# Mutations in a minibinder against a Brix domain protein

## The starting interface

The starting design is a 63-residue minibinder that rests two helices against a probable Brix domain-containing ribosomal biogenesis protein from Methanobacteriaceae. Binding has not been measured, and all structures and effects described here are computed predictions.

Target: MLITTSRKPSQRTRSFCKSLNRVLKSEYTNRGKMSIRDVLLKSSESGFNKTAIISETKGNPSRIDFYDKKGDILISLDVTVSVPVSKGRVKKRDLAFRCEVDDLSNLGEKLVEILDIPKCRDDSKQENILLLKKGNSEKKAVLKFYDSNGEDTGPRIYILKTGDCKSGFVL

Starting design: MTLQEEKRAFYARFERERGRPLTEAEKDAYSDFNLYAGSKVEQGEITEAEYAAQLDAFMRSLQ

Backbone model:
Amino acid sequence: MLITTSRKPSQRTRSFCKSLNRVLKSEYTNRGKMSIRDVLLKSSESGFNKTAIISETKGNPSRIDFYDKKGDILISLDVTVSVPVSKGRVKKRDLAFRCEVDDLSNLGEKLVEILDIPKCRDDSKQENILLLKKGNSEKKAVLKFYDSNGEDTGPRIYILKTGDCKSGFVL
Amino acid sequence: MTLQEEKRAFYARFERERGRPLTEAEKDAYSDFNLYAGSKVEQGEITEAEYAAQLDAFMRSLQ
């Protein structure tokens, strides 16, 4: 997956993208002067079939748009993020996805496909996973990474709402 | 105008002018045209007039 940003990203947004790139099978590239079309063409030419564009509000990451090769939005996530100091190692090729609750199974299926992370077969596995869990009343869901020792690592992504190109944003 | 808004506008124009929806194959072909030709006009490699002519030729190539 190619990862980039809106134009003129803050240091916080750059740090978030680098933290994602540390834990995902991805390449982070600077947005520069590229249009969205240029980004999508660069992604395809680099051999990727998915592209993530991180947008910000007041210098904080606030939305992730996932594009296919054709420039269609597969899903959009309205987010807040945390980039912890912890830098525990994730084995990217062995990263597995686990969804904590059935309520999030539709979102989980989309993320499995988009991120190219296979579902975890072992419901008790706590190491080298991406966990989708239920949030509180203000945050619909949380994405958390766990390192090869089962400790919190990488970015934490709080999902406020989701949308796609077929149904628009759900608010 | 977003890419999604441009796609919807083209789909509506095609349905209005040709009396049928685009096929999925035709939507894929439009997506490729939109990315490549749209990038060229944004980079100044072709003019807006050249882009408009290429879009009209693309639309005529569809049955």
């Amino acid at each position: 997956m190619l990862i980039t940003t809106s134009r003129k990203p803050s240091q916080r947004t750059r740090s978030f993208c680098k933290s994602l790139n540390r834990v995902l099978k991805s390449e982070y590239t600077n947005r520069g002067k590229m249009s969205i079309r240029d980004v999508l063409l660069k992604s395809s030419e680099s051999g990727f079939n998915k592209t993530a564009i991180i947008s910000e509000t007041k210098g904080n990451p606030s939305r992730i748009d996932f594009y296919d090769k054709k420039g269609d939005i597969l899903i959009s996530l309205d987010v807040t993020v945390s980039v912890p100091v912890s830098k525990g190692r994730v084995k990217k090729r062995d990263l597995a996805f686990r969804c904590e609750v059935d309520d999030l199974s539709n979102l989980g299926e989309k993320l499995v496909e988009i991120l190219d992370i296979p579902k975890c077969r072992d419901d008790s596995k706590q190491e080298n996973i991406l966990l989708l869990k239920k949030g509180n009343s203000e945050k619909k869901a949380v994405l958390k990474f766990y390192d090869s020792n089962g400790e919190d690592t990488g970015p934490r992504i709080y999902i406020l709402k989701t949308g796609d190109c077929k149904s628009g944003f759900v608010l | 105008m977003t890419l999604q808004e441009e796609k919807r506008a083209f789909y509506a124009r095609f349905e209005r002018e040709r009396g049928r929806p685009l096929t999925e194959a035709e939507k894929d072909a439009y997506s490729d045209f939109n990315l490549y030709a749209g990038s060229k006009v944004e980079q100044g490699e072709i003019t807006e007039a050249e882009y408009a002519a290429q879009l009209d030729a693309f639309m005529r190539s569809l049955q």

On the binder's second helix, Leu35 lies against target Arg37, Leu40, Leu41 and Lys70, and Tyr36 against target Leu41. The binder's Glu6, Asn34 and Glu42 engage target Arg37, while its Ser39 and Gln43 hydrogen-bond to target Asp38. From the first helix, Gln4 and Lys7 reach the target loop spanning Lys70 to Ile73. Below, residues belong to the binder unless marked as the target's.

## The hydrophobic patch and target Lys70

Step 1 mutates glutamate 6 to proline and leucine 35 to phenylalanine. Predicted affinity turns out far lower, and the model finds no reliable pose. Proline cannot keep the salt bridge to target Arg37 and tends to break helices, while phenylalanine may crowd the target's leucines. The starting sequence remains the working design.

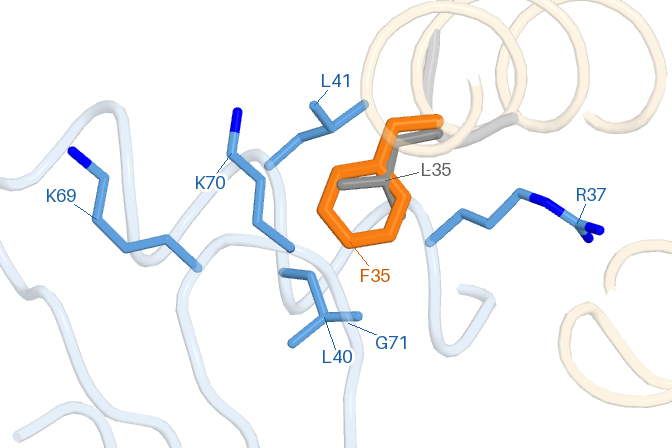
Leucine 35 to phenylalanine, overlaid on the earlier pose, with the old side chain gray, the new one orange, and target residues including Leu40 and Leu41 blue. These views use one predicted model apiece and draw its polar contacts as dashes; a bond that most other predictions lack is treated as absent in the text.

Step 2 changes serine 31 to glycine and aspartate 32 to arginine. Against the working design, its modelled binding is judged far better. Both positions largely let go of target Lys70, and the Asp32 salt bridge disappears. Elsewhere, Gln4 gains contact with target Asp72 and a hydrogen bond to the backbone of target Ile73, while Lys7 meets target Gly71. The first helix may therefore seat better on the loop, although neither mutation can be credited alone. Both are carried forward.

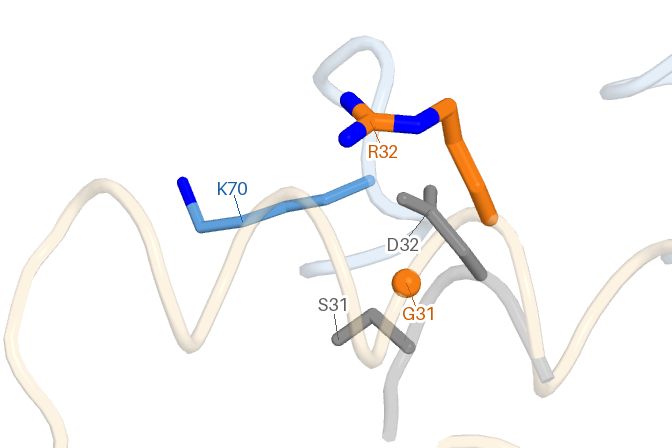
Serine 31 to glycine and aspartate 32 to arginine, with target Lys70.

For step 3, glutamate 24 to serine and aspartate 28 to serine, the prediction is weakened binding. Ser28 rests against target Lys70, which Asp28 only grazed, but Lys27 loses its contact there and Ser24 has no lasting partner. Gln4 also gives up its recent gains, which may explain the decline. The pair is dropped.

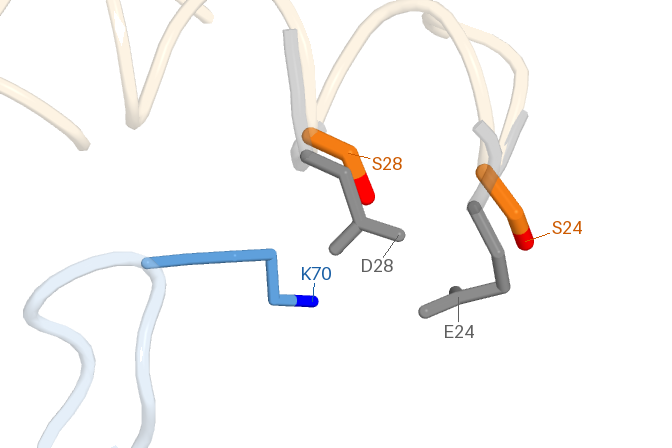
Aspartate 28 and glutamate 24, each mutated to serine, with target Lys70.

## The target helix and the interface rim

Step 4 mutates tyrosine 36 to proline and glycine 38 to serine, and computed affinity comes out lower. Ser38 adds a hydrogen bond to target Arg37, but Pro36 hardly reaches target Leu41, and Gln4 and Lys7 lose hydrogen bonds to the loop backbone. Lost packing or helix strain from proline may outweigh the new bond. Neither mutation is kept.

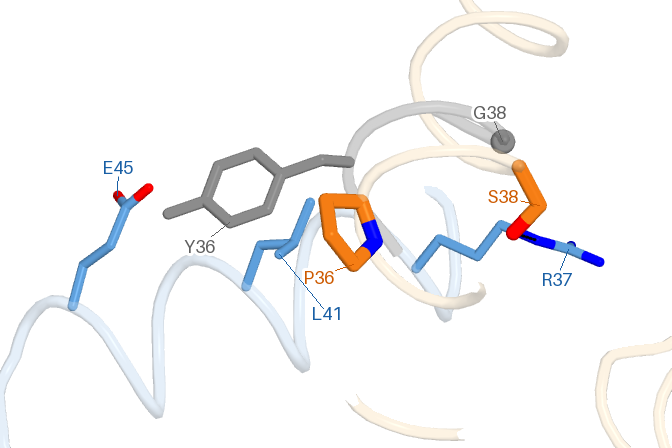
Glycine 38 to serine and tyrosine 36 to proline, with target Arg37, Leu41 and Glu45.

Step 5 changes glutamate 5 to alanine and alanine 25 to glutamate. Its predicted binding is judged worse, so the working design stands. Neither position holds the target before or after. Asp28 gains a salt bridge to target Lys70 while Gln4 and Lys7 lose some loop contacts, an indirect shift that the contacts do not explain.

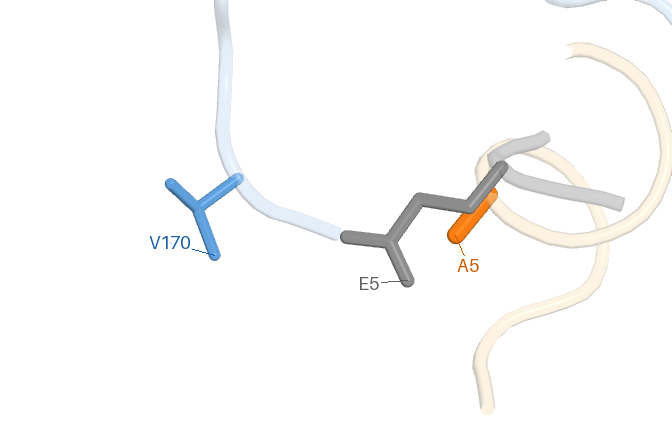
Glutamate 5 to alanine, with target Val170.

For step 6, tyrosine 11 to arginine and glutamate 24 to leucine, the prediction is greatly weakened binding. The variant cannot be placed with confidence and is discarded. Tyr11 had hydrogen-bonded to target Asp72, whereas Glu24 only brushed target Lys70. Despite its complementary charge, arginine may lack the shape that suits this site.

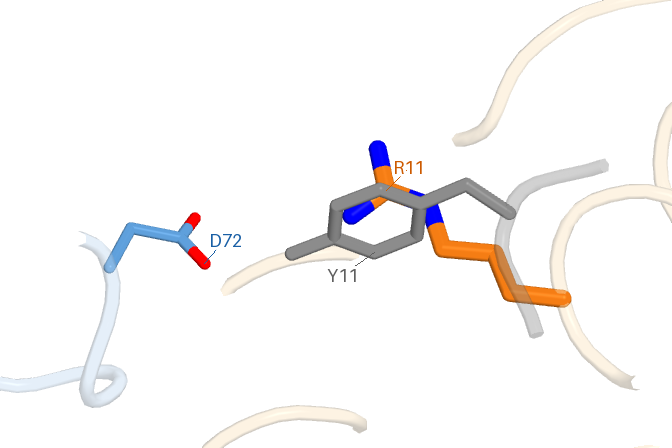
Tyrosine 11 to arginine, overlaid on the earlier pose, with target Asp72.

Step 7 mutates leucine 3 to tyrosine and arginine 8 to isoleucine. Expected affinity is far lower, with no dependable pose, and the pair is dropped. Leu3 lightly touched target Ile36, Arg37, Leu40 and Gly71, where a ring may not fit, and Arg8 skimmed target Cys165 and Lys166. Such faint contacts leave the cause uncertain.

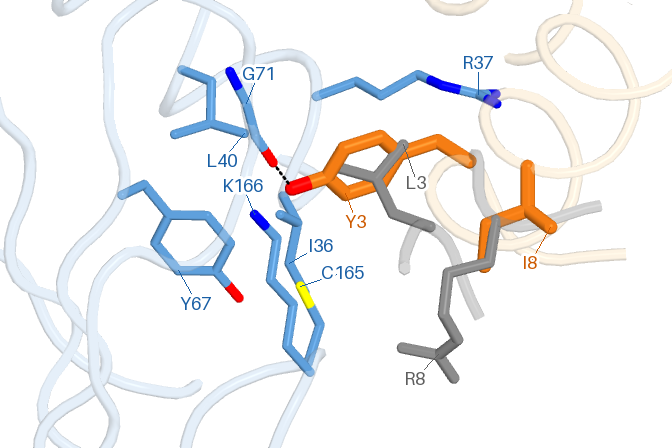
Leucine 3 to tyrosine and arginine 8 to isoleucine, with target Ile36, Arg37, Leu40 and Cys165.

## The charged loop and the adjoining helix

Step 8 changes lysine 27 to glutamate and aspartate 28 to glutamine. Its modelled binding is judged better than the working design's. Lys27 had placed a positive charge beside target Lys70, whereas Glu27 keeps the packing and forms a salt bridge. Gln28 also settles against that lysine, and Leu3 against target Arg37. These gains plausibly outweigh repulsion between Glu27 and target Asp72. Both mutations join the working design.

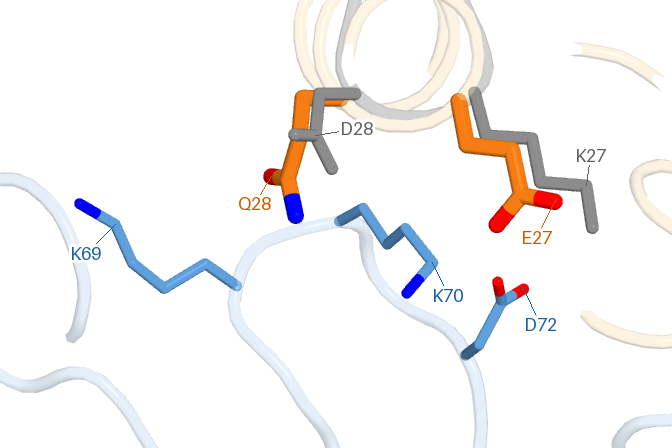
Lysine 27 to glutamate and aspartate 28 to glutamine, with target Lys69, Lys70 and Asp72.

For step 9, leucine 35 to asparagine and tyrosine 36 to aspartate, the prediction is much weaker binding. No trustworthy pose emerges, and neither is kept. The original residues together cover target Leu40 and Leu41, a nonpolar surface that probably cannot repay short polar groups for losing their water.

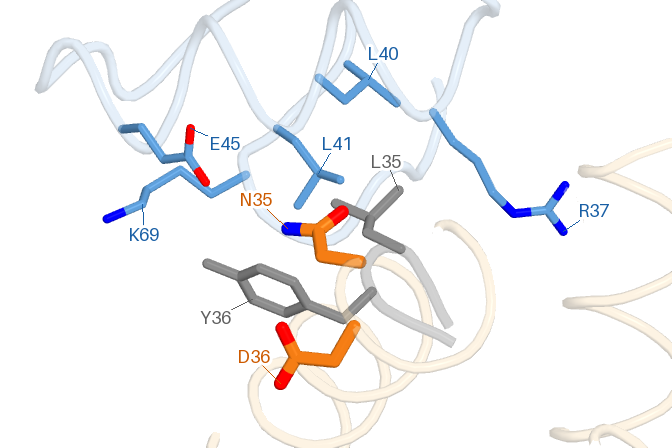
Leucine 35 to asparagine and tyrosine 36 to aspartate, overlaid on the earlier pose, with target Arg37, Leu40 and Leu41.

Step 10 mutates leucine 3 to tryptophan and serine 39 to tryptophan. Computed affinity falls sharply, the pose is uncertain, and the pair is set aside. Leu3 had leaned on target Arg37, and Ser39 had hydrogen-bonded to target Asp38. Either site may be too tight for an indole ring.

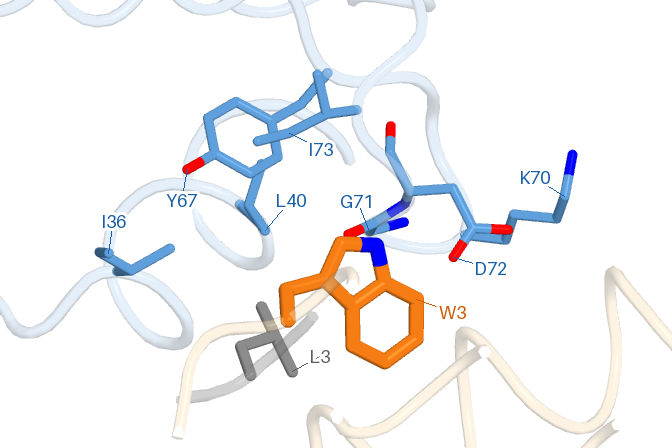
Leucine 3 to tryptophan, overlaid on the earlier pose, with target Ile36, Leu40, Tyr67 and Gly71.

Step 11 changes glutamine 4 to serine and lysine 7 to leucine. Predicted binding is judged far worse, without a reliable pose, and the working design stands. Gln4 and Lys7 had hydrogen-bonded to the target loop's backbone, with Lys7 also pairing with target Asp72. Serine is probably too short for this role, and a leucine side chain can form neither kind of bond.

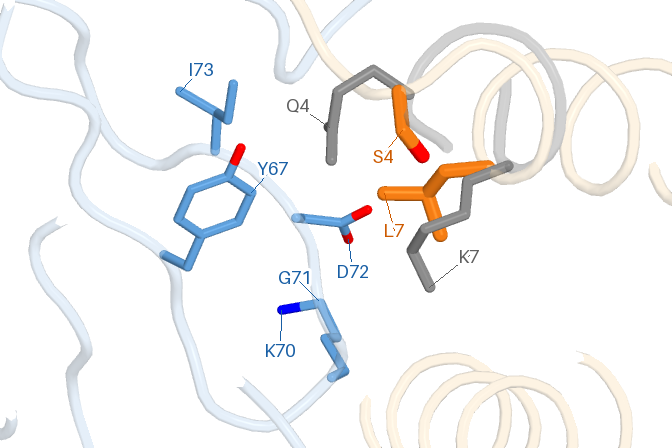
Glutamine 4 to serine and lysine 7 to leucine, overlaid on the earlier pose, with target Lys70 to Ile73.

For step 12, glutamate 27 to valine and serine 39 to valine, the prediction is weakened binding. Val27 still touches target Lys70 but forms no salt bridge, and Val39 trades the hydrogen bond to target Asp38 for packing against target Arg37 and Leu41. Nonpolar contact seems a poor substitute for these polar pairings. The pair is dropped.

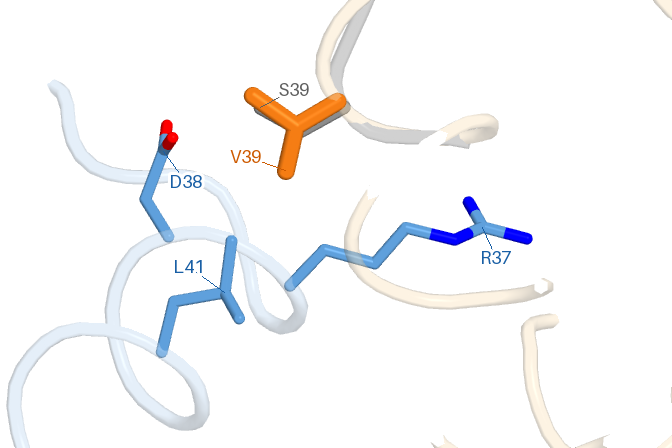
Serine 39 to valine, with target Arg37, Asp38 and Leu41.

Step 13 mutates glutamate 6 to aspartate and glycine 38 to glutamine. Modelled affinity turns out far lower, with no clear placement, and neither is retained. The shorter acid may fall short of its salt-bridge partner, target Arg37, or glutamine may crowd that arginine where glycine left room.

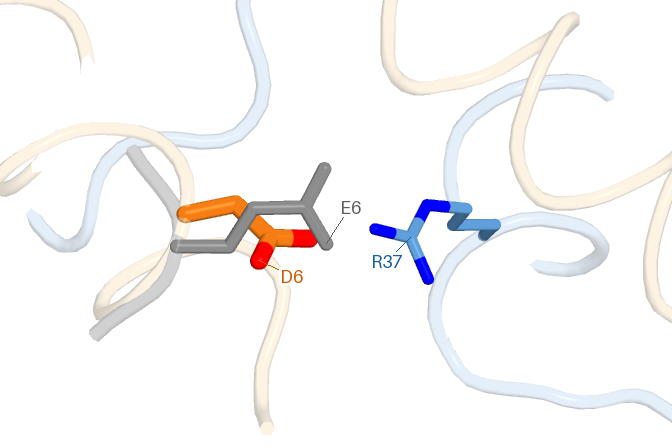
Glutamate 6 to aspartate, overlaid on the earlier pose, with target Arg37.

Step 14 changes glutamate 24 to glutamine and glutamate 27 to tyrosine. Its computed binding is judged worse, and it is discarded. Position 24 goes from no lasting contact to grazing target Lys70. Tyr27 lies against that lysine without the charge pairing, a plausible source of the loss, and Tyr11 no longer packs against target Asp72.

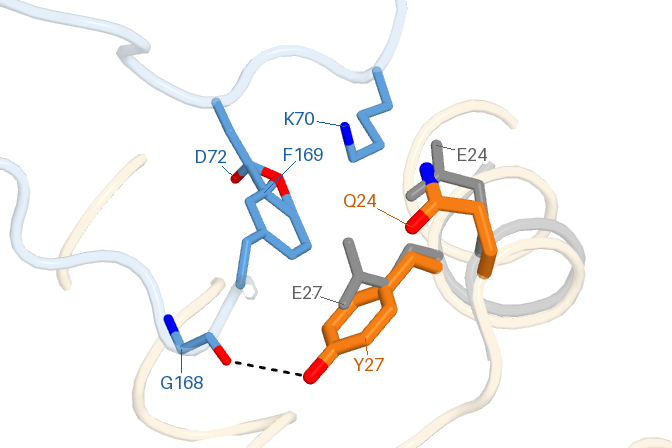
Glutamate 27 to tyrosine and glutamate 24 to glutamine, with target Lys70 and Asp72.

## The target leucines and the polar surroundings

For step 15, leucine 35 to aspartate and tyrosine 36 to serine, the prediction is greatly weakened binding. The model settles on no firm pose, and the pair is dropped. Aspartate would bury a charge against target Leu40 and Leu41, and serine offers little of the surface that the ring gave target Leu41.

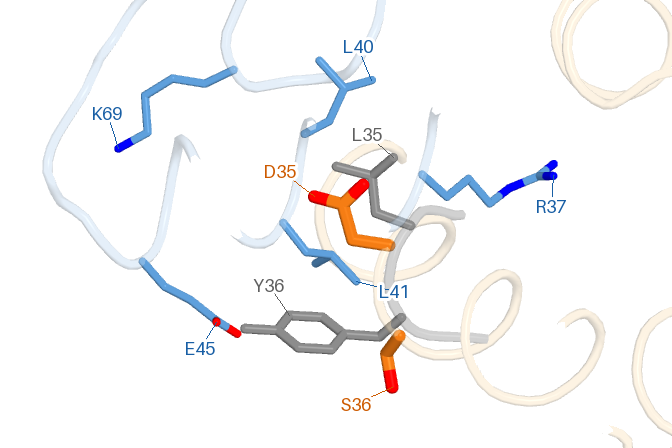
Leucine 35 to aspartate and tyrosine 36 to serine, overlaid on the earlier pose, with target Arg37, Leu40 and Leu41.

Step 16 mutates arginine 8 to glutamate and glutamate 27 to glutamine. Predicted affinity comes out lower, so the working design stands. Position 8 only skims target Cys165 and Gly168 with either charge. Gln27 keeps glutamate's size and its packing against target Lys70 but loses the salt bridge, suggesting that charge matters, although Glu8 may contribute.

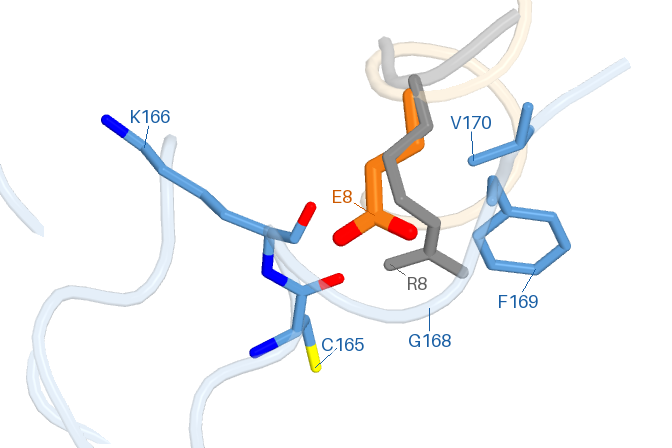
Arginine 8 to glutamate, with target Cys165, Lys166 and Gly168.

Step 17 changes leucine 35 to methionine and tyrosine 36 to histidine. Its modelled binding is judged far worse, and neither is kept. Met35 retains target Leu40 and Leu41 but exchanges target Arg37 for target Lys70, against which Glu27 stops packing. His36 still meets target Leu41. These modest shifts do not fully explain so large a loss.

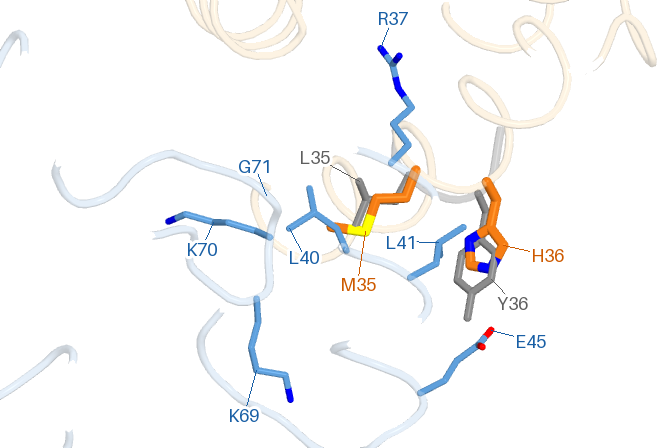
Leucine 35 to methionine and tyrosine 36 to histidine, with target Arg37, Leu40, Leu41 and Lys70.

For step 18, leucine 3 to glutamine and glutamate 42 to aspartate, the prediction is much weaker binding. The variant has no dependable pose and is set aside. Leu3 had rested on target Arg37, while Glu42 paired with that arginine and hydrogen-bonded to target Ser35. Aspartate may not span both partners, and glutamine may be too polar at position 3.

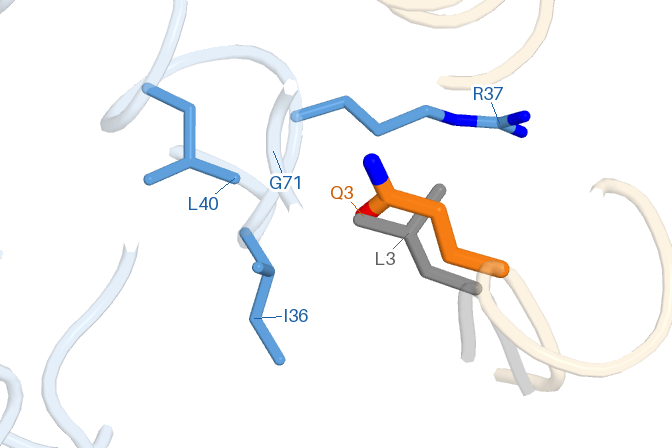
Leucine 3 to glutamine, with target Ile36, Arg37, Leu40 and Gly71.

Step 19 mutates glutamate 24 to tryptophan and leucine 35 to glycine. Expected affinity is far lower, the placement is unreliable, and the pair is dropped. Glu24 had no lasting target contact, so the likelier cause is removal of the side chain that covered target Arg37, Leu40 and Leu41, though the effects are not separated.

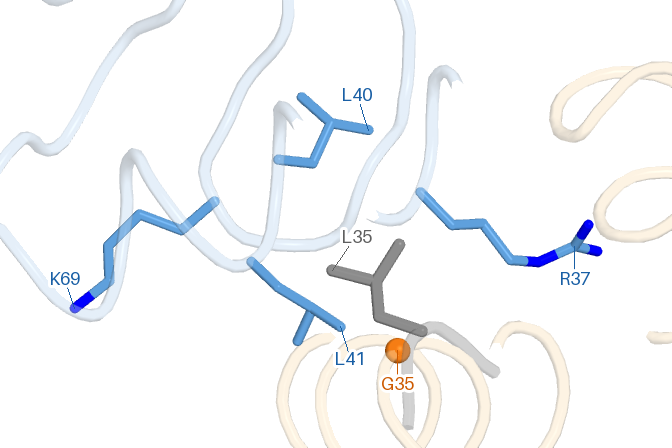
Leucine 35 to glycine, overlaid on the earlier pose, with target Arg37, Leu40 and Leu41.

## The whole interface

The best design is the one from step 8, predicted to bind far better than the start. It carries serine 31 to glycine, aspartate 32 to arginine, lysine 27 to glutamate and aspartate 28 to glutamine.

Final design: MTLQEEKRAFYARFERERGRPLTEAEEQAYGRFNLYAGSKVEQGEITEAEYAAQLDAFMRSLQ

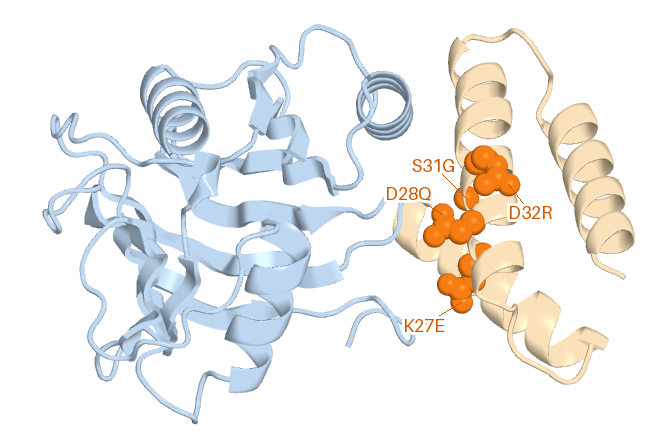
The final complex, with the target pale blue, the binder pale orange, and side chains that differ from the start as orange spheres.

Because the mutations come in pairs, preferences at single positions are inferences. Over the target's leucines, the predictions favor Leu35 with an aromatic Tyr36 beside it. Every variant replacing Leu35 fares far worse, even with another nonpolar residue, so shape appears to count.

Along the target loop, they favor long polar side chains: Gln4 and Lys7 for the backbone, Lys7 and Tyr11 for target Asp72, and an acidic Glu27 alongside Gln28 for target Lys70. A salt bridge to that lysine from position 32 appears dispensable.

Around target Arg37 and Asp38, they favor glutamates at 6 and 42, leucine at 3, and small residues at 38 and 39, with Ser39 supplying a hydrogen bond. Asn34 also bonds to target Arg37 but is untested. The predictions argue against shortening those acids, adding bulky rings at 3 or 39, and placing proline in either contacting helix.